The target is 3-hydroxyacyl-[acyl-carrier-protein] dehydratase from Actinomycetes.

Target sequence, possibly one domain of the protein: MSAVTLLPGAEVVSLDEGAIHTRVTIDPAAPVFAGHYPHFPLLPGVFTLDAVDHAVRLHAERIGGVRTELAEVRSVRFASPVFPGDVLTVECVIKTVADGGRDVKVRCHTDREKTATLRLRYRDSG

Starting nanobody, numbered sequentially rather than by an antibody scheme: QVQLQESGGGLVQPGGSLRLSCAASGDTGRVITMGWYRQSPGKQRELVATIYDDGDTLHVYSVKGRFTISRENAKNAWYLQMNSLKPEDTGVYYCHAAFRGRPGSWGQGTQVTVSS

Structure prediction before any mutation:
Amino acid sequence: MSAVTLLPGAEVVSLDEGAIHTRVTIDPAAPVFAGHYPHFPLLPGVFTLDAVDHAVRLHAERIGGVRTELAEVRSVRFASPVFPGDVLTVECVIKTVADGGRDVKVRCHTDREKTATLRLRYRDSG
Amino acid sequence: QVQLQESGGGLVQPGGSLRLSCAASGDTGRVITMGWYRQSPGKQRELVATIYDDGDTLHVYSVKGRFTISRENAKNAWYLQMNSLKPEDTGVYYCHAAFRGRPGSWGQGTQVTVSS
Repeated sequence: MSAVTLLPGAEVVSLDEGAIHTRVTIDPAAPVFAGHYPHFPLLPGVFTLDAVDHAVRLHAERIGGVRTELAEVRSVRFASPVFPGDVLTVECVIKTVADGGRDVKVRCHTDREKTATLRLRYRDSG
Repeated sequence: QVQLQESGGGLVQPGGSLRLSCAASGDTGRVITMGWYRQSPGKQRELVATIYDDGDTLHVYSVKGRFTISRENAKNAWYLQMNSLKPEDTGVYYCHAAFRGRPGSWGQGTQVTVSS
């Protein structure tokens, strides 16, 4: 369980039974850029995963009234970098599964190109 | 600026098929994503499927196996092939496209009605 997202300020663009879309602006002044990649500022992949995790947990709470936690990263591919000042769009399609979990397919992009593809499994805990 | 126009909607019986088209006109540039959304009366607009510039696709699970999003680069057009239609698929279907370096655009919608 994480009470803190690494990329605060995500906007919910749409939310429905089978999907959630969020957008978050990558603040150029965020401390991660000064301390992590001072010469080539780009967003570490763990921050993209955090944005995705936040979206999935929000969907579970708002649509299903449950808490959920990431149980398995089935695949992840980072196709392109995310830079300071980009808007990161997270698109998740979500299926609840019989064992009390969720299968999640994720695609992320900026206003330039697709940046990430993920397949995740979540487990609901109430 | 870019304009999107949907076509191919109509009335169809359960189990039937329709093919929706979305044609883009104007200065489209490079398309990042194109998606199909639908809206039933009294409900929020919901995602149906998205196709990305590399050809990758994302379909919501309620339509997986029945609907297929595709594109035809030569015609600057995108399609939603809808098979095994059910009454719950009834709604206004919109296309939306996101373009490199400019605001995304919505079409005006096309009605799909699945009824006996």

All the structures and binding outcomes here are computed predictions, and none is a laboratory measurement.

## Candidate 1: Y52N

We begin with Y52N. The binder's Tyr52, in CDR2, hydrogen-bonds to the target's Glu91 and lies against its Arg107 and Lys114.

The candidate ranks far lower than the starting design, which remains the incumbent. No reliable bound structure emerges. Asparagine can form hydrogen bonds too, but it probably lacks the reach and the broad surface of the tyrosine ring.

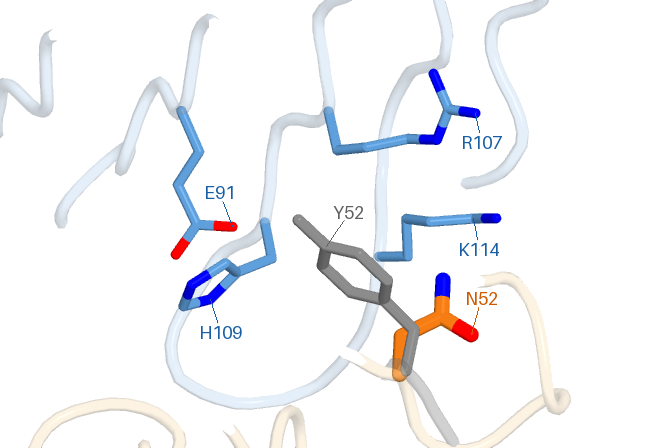
Y52N laid onto the starting pose, with the old side chain in gray, the new one in orange, and target residues Glu91, Arg107, His109 and Lys114 in blue. These views use one predicted model apiece and draw its polar contacts as dashes; the discussion ignores those that don't recur across predictions.

## Candidate 2: D54N+D56E

D54N+D56E alters two acidic residues in CDR2. Asp54 forms a salt bridge with the target's Lys114, while Asp56 rests against target Arg107 and pairs with the charges of both.

Predicted binding is much weaker, and both aspartates stay. The complex is too uncertain to show new contacts. One substitution removes a charge and the other pushes a charge farther out, so either could upset the pairing with this basic patch.

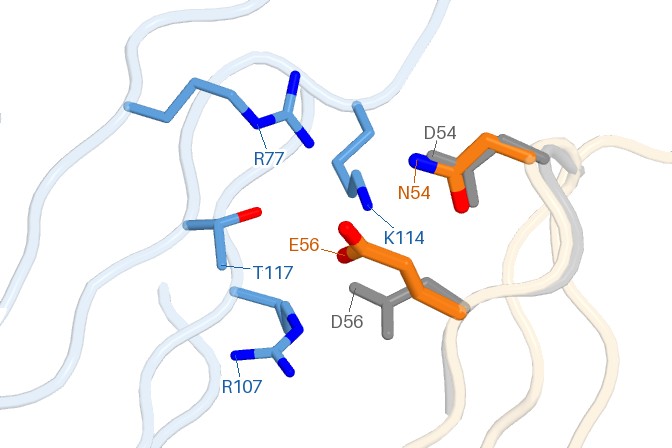
D54N+D56E superimposed on the starting pose, beside target residues Arg77, Arg107, Lys114 and Thr117.

## Candidate 3: Y52F+L58D

Now consider Y52F+L58D, both in CDR2. Tyr52 has its hydrogen bond to the target's Glu91, and Leu58 leans on the target's Val93, Lys105 and Arg107.

This pair badly underperforms the incumbent in silico and is dropped. With no trustworthy pose, we can only infer why. Phenylalanine lacks the hydrogen-bonding hydroxyl, and aspartate, despite the positive charges nearby, is a poor partner for valine.

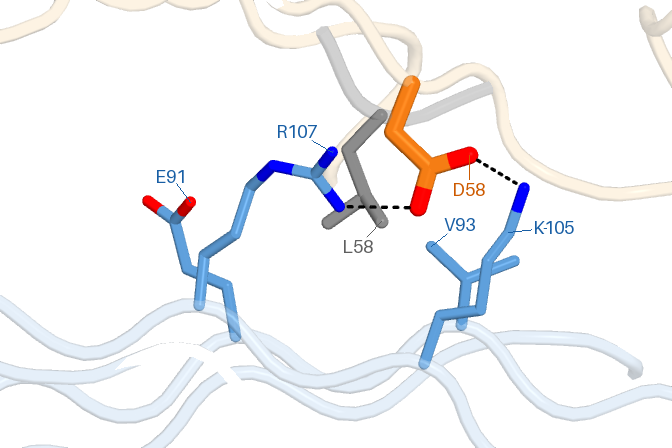
The L58D substitution among target residues Glu91, Val93, Lys105 and Arg107.

## Candidate 4: Y52M+L58F

Y52M+L58F revisits those positions, replacing the tyrosine that reaches target Glu91 and the leucine that covers target Val93.

The starting design holds its place, as the candidate ranks far lower. The binder cannot be placed with confidence. Hydrophobic character alone seems insufficient: methionine gives up both ring and hydroxyl, and phenylalanine may not fit where leucine does.

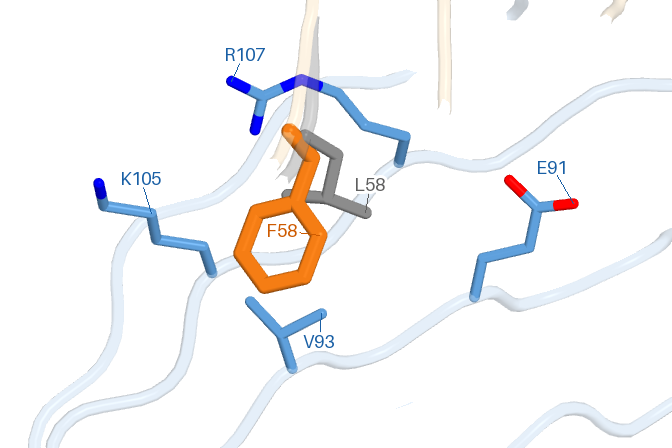
L58F laid onto the starting pose, with target residues Glu91, Val93, Lys105 and Arg107.

## Candidate 5: D54I+G101A

D54I+G101A spans two loops. In CDR2, Asp54 pairs with the target's Lys114. In CDR3, Gly101 makes a backbone-to-backbone hydrogen bond with the target's Asp111.

We get far weaker predicted binding, and neither substitution is kept. There is no dependable structure to inspect. Isoleucine cannot form the salt bridge, and alanine may restrict the loop, but we cannot separate their effects.

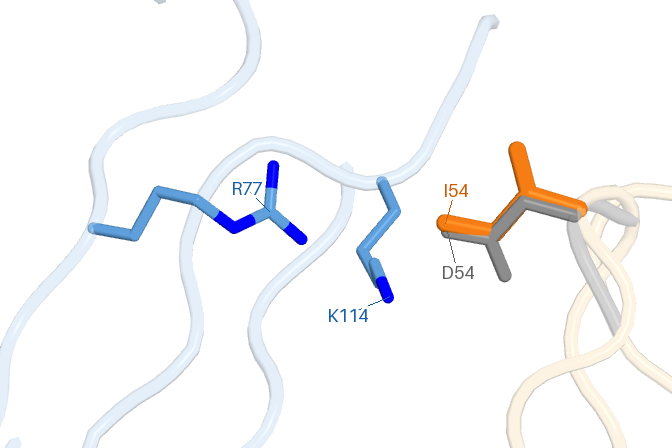
D54I overlaid on the starting pose, near target residues Arg77 and Lys114.

## Candidate 6: D56N

D56N comes alone, exchanging an acid for an amide in the CDR2 residue that forms salt bridges with the target's Arg107 and Lys114.

It ranks far lower, so the incumbent is still the starting design. Although no convincing pose results, the comparison is informative. Asparagine is nearly the same size and shape as aspartate, which suggests that the negative charge itself matters here.

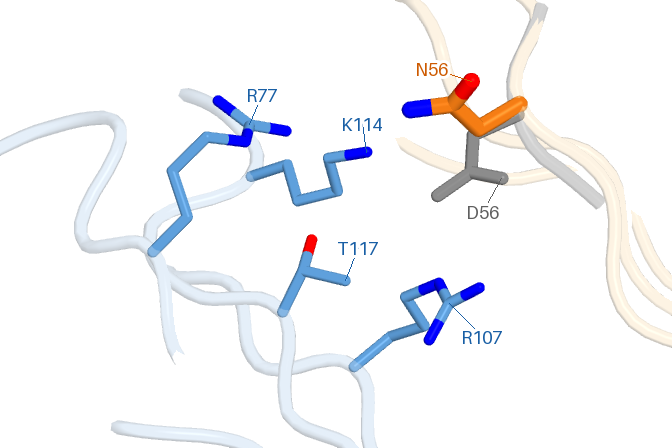
D56N placed on the starting pose, with target residues Arg77, Arg107, Lys114 and Thr117.

## Candidate 7: G104P

G104P takes us to a CDR3 glycine that has no consistent contact with the target.

Predicted binding is stronger, and this candidate becomes the incumbent. Pro104 now rests against the target's Arg23. Elsewhere, the binder's framework Tyr37 gains a hydrogen bond to target His21, and its CDR2 Thr50 gains one to target Glu91. Proline adds surface and restricts the backbone, so it may steady CDR3 and help the wider interface settle.

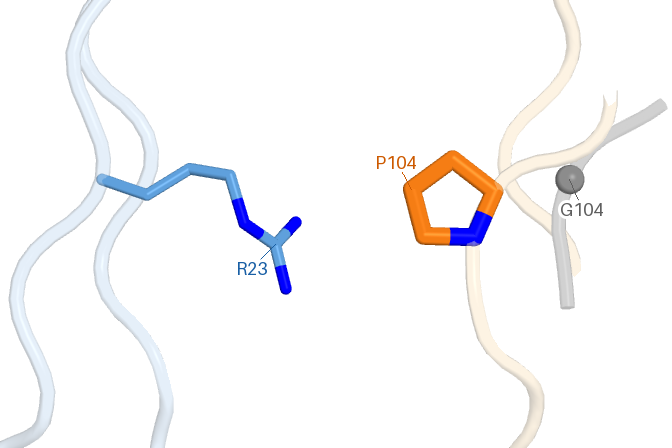
G104P beside the target's Arg23.

## Candidate 8: T33S+H59F

Next is T33S+H59F. Thr33, in CDR1, sits against the target's His109, while His59, in CDR2, only grazes the target's Val93.

The pair outperforms the incumbent in silico, and both substitutions join G104P. Ser33 hydrogen-bonds to target His109, whereas Phe59 remains in marginal contact with Val93. Losing threonine's methyl group may let the hydroxyl orient better, although the gain could come from either substitution.

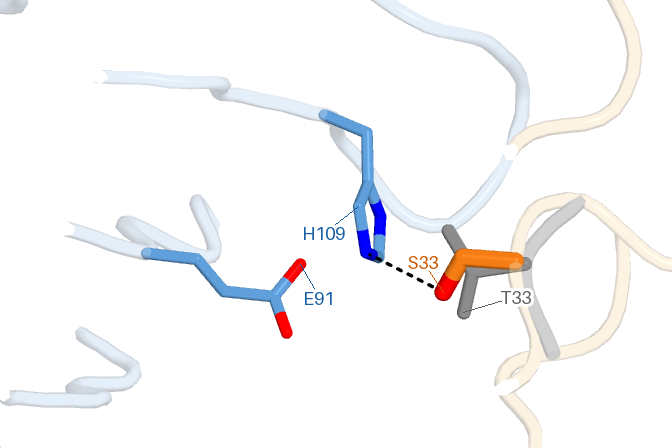
T33S with target residues Glu91 and His109.

## Candidate 9: F99Y+R100G

F99Y+R100G changes neighbours in CDR3. Phe99 just brushes the target's Asp111, and Arg100 lies along the target's Arg112.

The candidate ranks lower and is set aside. Tyr99 and Gly100 both merely skim Asp111. The binder's Arg30 gains a hydrogen bond to the backbone of target Arg112, but its Thr50 and Gly101 lose their bonds to Glu91 and Asp111, and Pro104 leaves Arg23. Glycine may loosen the loop, though a contribution from Tyr99 cannot be excluded.

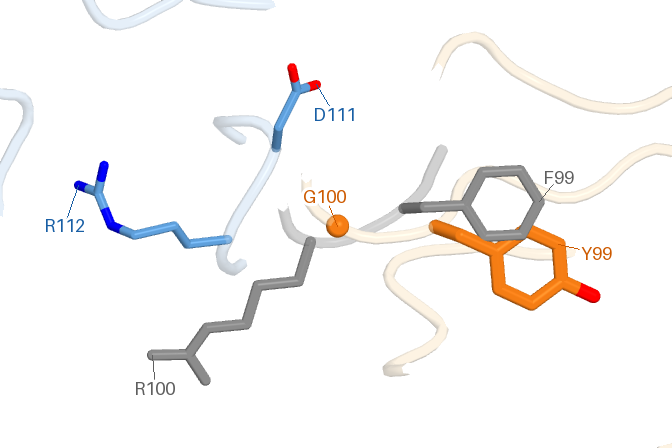
F99Y+R100G near target residues Asp111 and Arg112.

## Candidate 10: F59H+P104E

F59H+P104E restores the original histidine at the fringe of target Val93 and replaces the CDR3 proline that touches target Arg23.

Weaker predicted binding leaves the incumbent in place. Glu104 does form a salt bridge with Arg23, and His59 still grazes Val93, but the binder's Thr50 loses its hydrogen bond to target Glu91. A new charge pair may be worth less than proline's rigidity, or the reversal at position 59 may carry the cost.

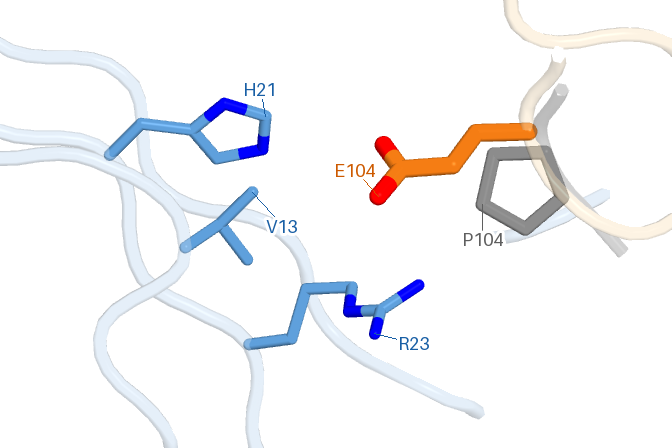
P104E with target residues Val13, His21 and Arg23.

## Candidate 11: S33Y

With S33Y, an aromatic side chain replaces the CDR1 serine that hydrogen-bonds to the target's His109.

This one underperforms in silico, so Ser33 stays. Tyr33 lies against His109, but the hydrogen bond is gone. Because the substitution comes alone, we can reasonably infer that this site prefers a small hydrogen-bonding group to a larger packing surface.

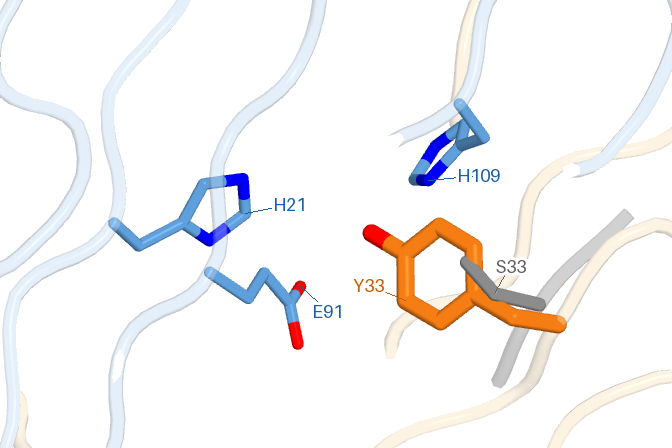
S33Y among target residues His21, Glu91 and His109.

## Candidate 12: V31P+D53S

V31P+D53S changes Val31 in CDR1 and Asp53 in CDR2. Neither maintains contact with the target.

The candidate ranks higher and takes over as the incumbent. Pro31 and Ser53 make no lasting contact either, and the binder's Leu58 no longer touches target Lys105. The contacts do not explain the gain. An effect on loop shape is possible, but that is conjecture.

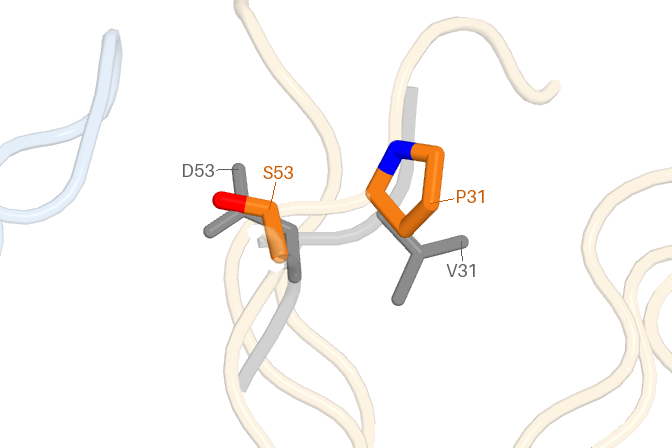
V31P+D53S, with no target residue near enough to be drawn.

## Candidate 13: R100D

R100D reverses the charge of the CDR3 arginine that lies against the target's Arg112.

Predicted binding is far weaker, and Arg100 is retained. No credible bound arrangement is found. You might expect an acid to suit a target arginine, but the target's Asp111 and Glu113 flank it. Aspartate may be repelled by them, and it also lacks arginine's long packing surface, as does the glycine we saw earlier.

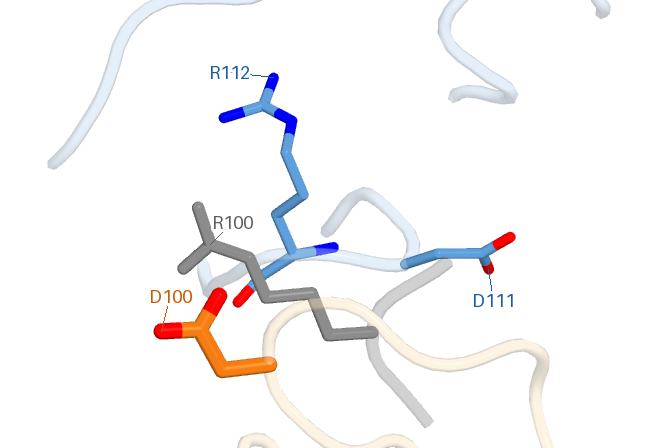
R100D beside target residues Asp111 and Arg112.

## Candidate 14: S33R+F59Y

In S33R+F59Y, we replace the serine bonded to target His109 and the phenylalanine at the edge of target Val93.

The incumbent stays, since the pair ranks lower. Arg33 forms a salt bridge with target Glu91 and rests on His109 without the hydrogen bond, while Tyr59 remains peripheral. The binder's Tyr52 picks up contact with His109, and its Leu58 trades Glu91 for Lys105. As with tyrosine, bulk at position 33 may be the problem, though this pair does not isolate it.

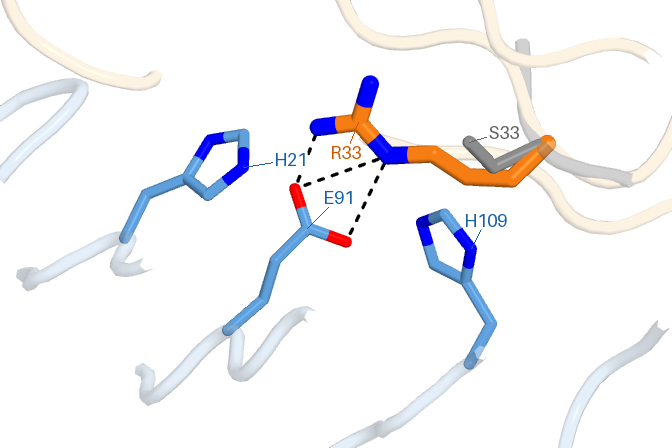
S33R with target residues His21, Glu91 and His109.

## Candidate 15: L58N+G101A

L58N+G101A involves CDR2 and CDR3. In the incumbent, Leu58 touches the target's Glu91, Val93 and Arg107, and Gly101 bonds to the backbone of target Asp111.

The candidate underperforms in silico by a wide margin and is discarded. Asn58 contacts Val93, Lys105 and Arg107, and Ala101 keeps the backbone bond. Target Lys105 gains a hydrogen bond from the binder's Thr57 backbone and is no longer near the like charge of binder Lys64. However, the binder's Tyr37 loses a hydrogen bond to Glu91, and its Arg100 comes off Arg112. Either a more polar position 58 or a more restricted CDR3 could be shifting the fit.

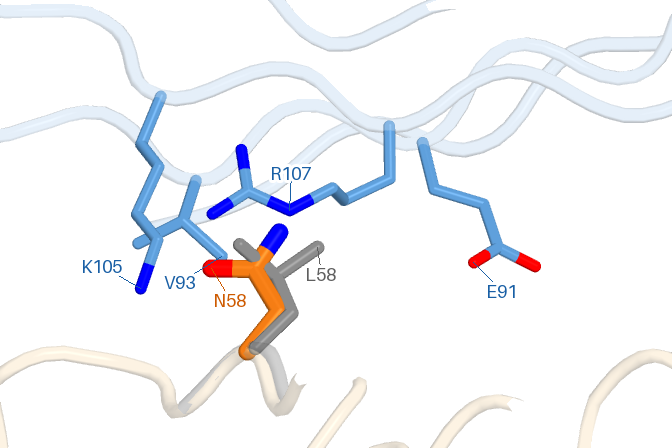
L58N among target residues Glu91, Val93, Lys105 and Arg107.

## What the predictions favor

The best design overall is candidate 12, carrying V31P+T33S+D53S+H59F+G104P. It ranks far higher than the start, and its interface is predicted with confidence.

Its sequence is: QVQLQESGGGLVQPGGSLRLSCAASGDTGRPISMGWYRQSPGKQRELVATIYSDGDTLFVYSVKGRFTISRENAKNAWYLQMNSLKPEDTGVYYCHAAFRGRPPSWGQGTQVTVSS

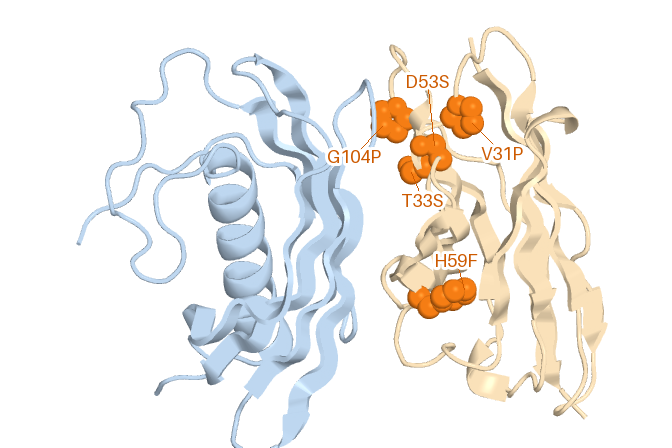
The whole final complex, with the target in pale blue, the binder in pale orange, and side chains that differ from the start as orange spheres.

So what does this target want? In CDR2, the predictions favor Asp54 and Asp56 facing the target's basic patch of Arg107 and Lys114, Tyr52 bonding to Glu91, and the nonpolar Leu58 over Val93. Single substitutions support Tyr52 and Asp56, while the evidence for Asp54 and Leu58 comes only from pairs. The hydroxyls of the binder's Tyr37 and Thr50 also engage Glu91.

In the other loops, the predictions favor a small, hydrogen-bonding serine at 33 against target His109, a long arginine at 100 against Arg112, and proline at 104 beside Arg23. Glycine at 101 seems worth keeping, although alanine is never tested there alone. Pro31, Ser53 and Phe59 belong to favored pairs, but their individual roles are unresolved.

The predictions argue against neutralizing the binder's Asp56, shrinking Tyr52, putting bulk at 33 or placing an acid at 100. They also caution against judging a substitution by a new salt bridge, since a candidate can gain one and still rank lower.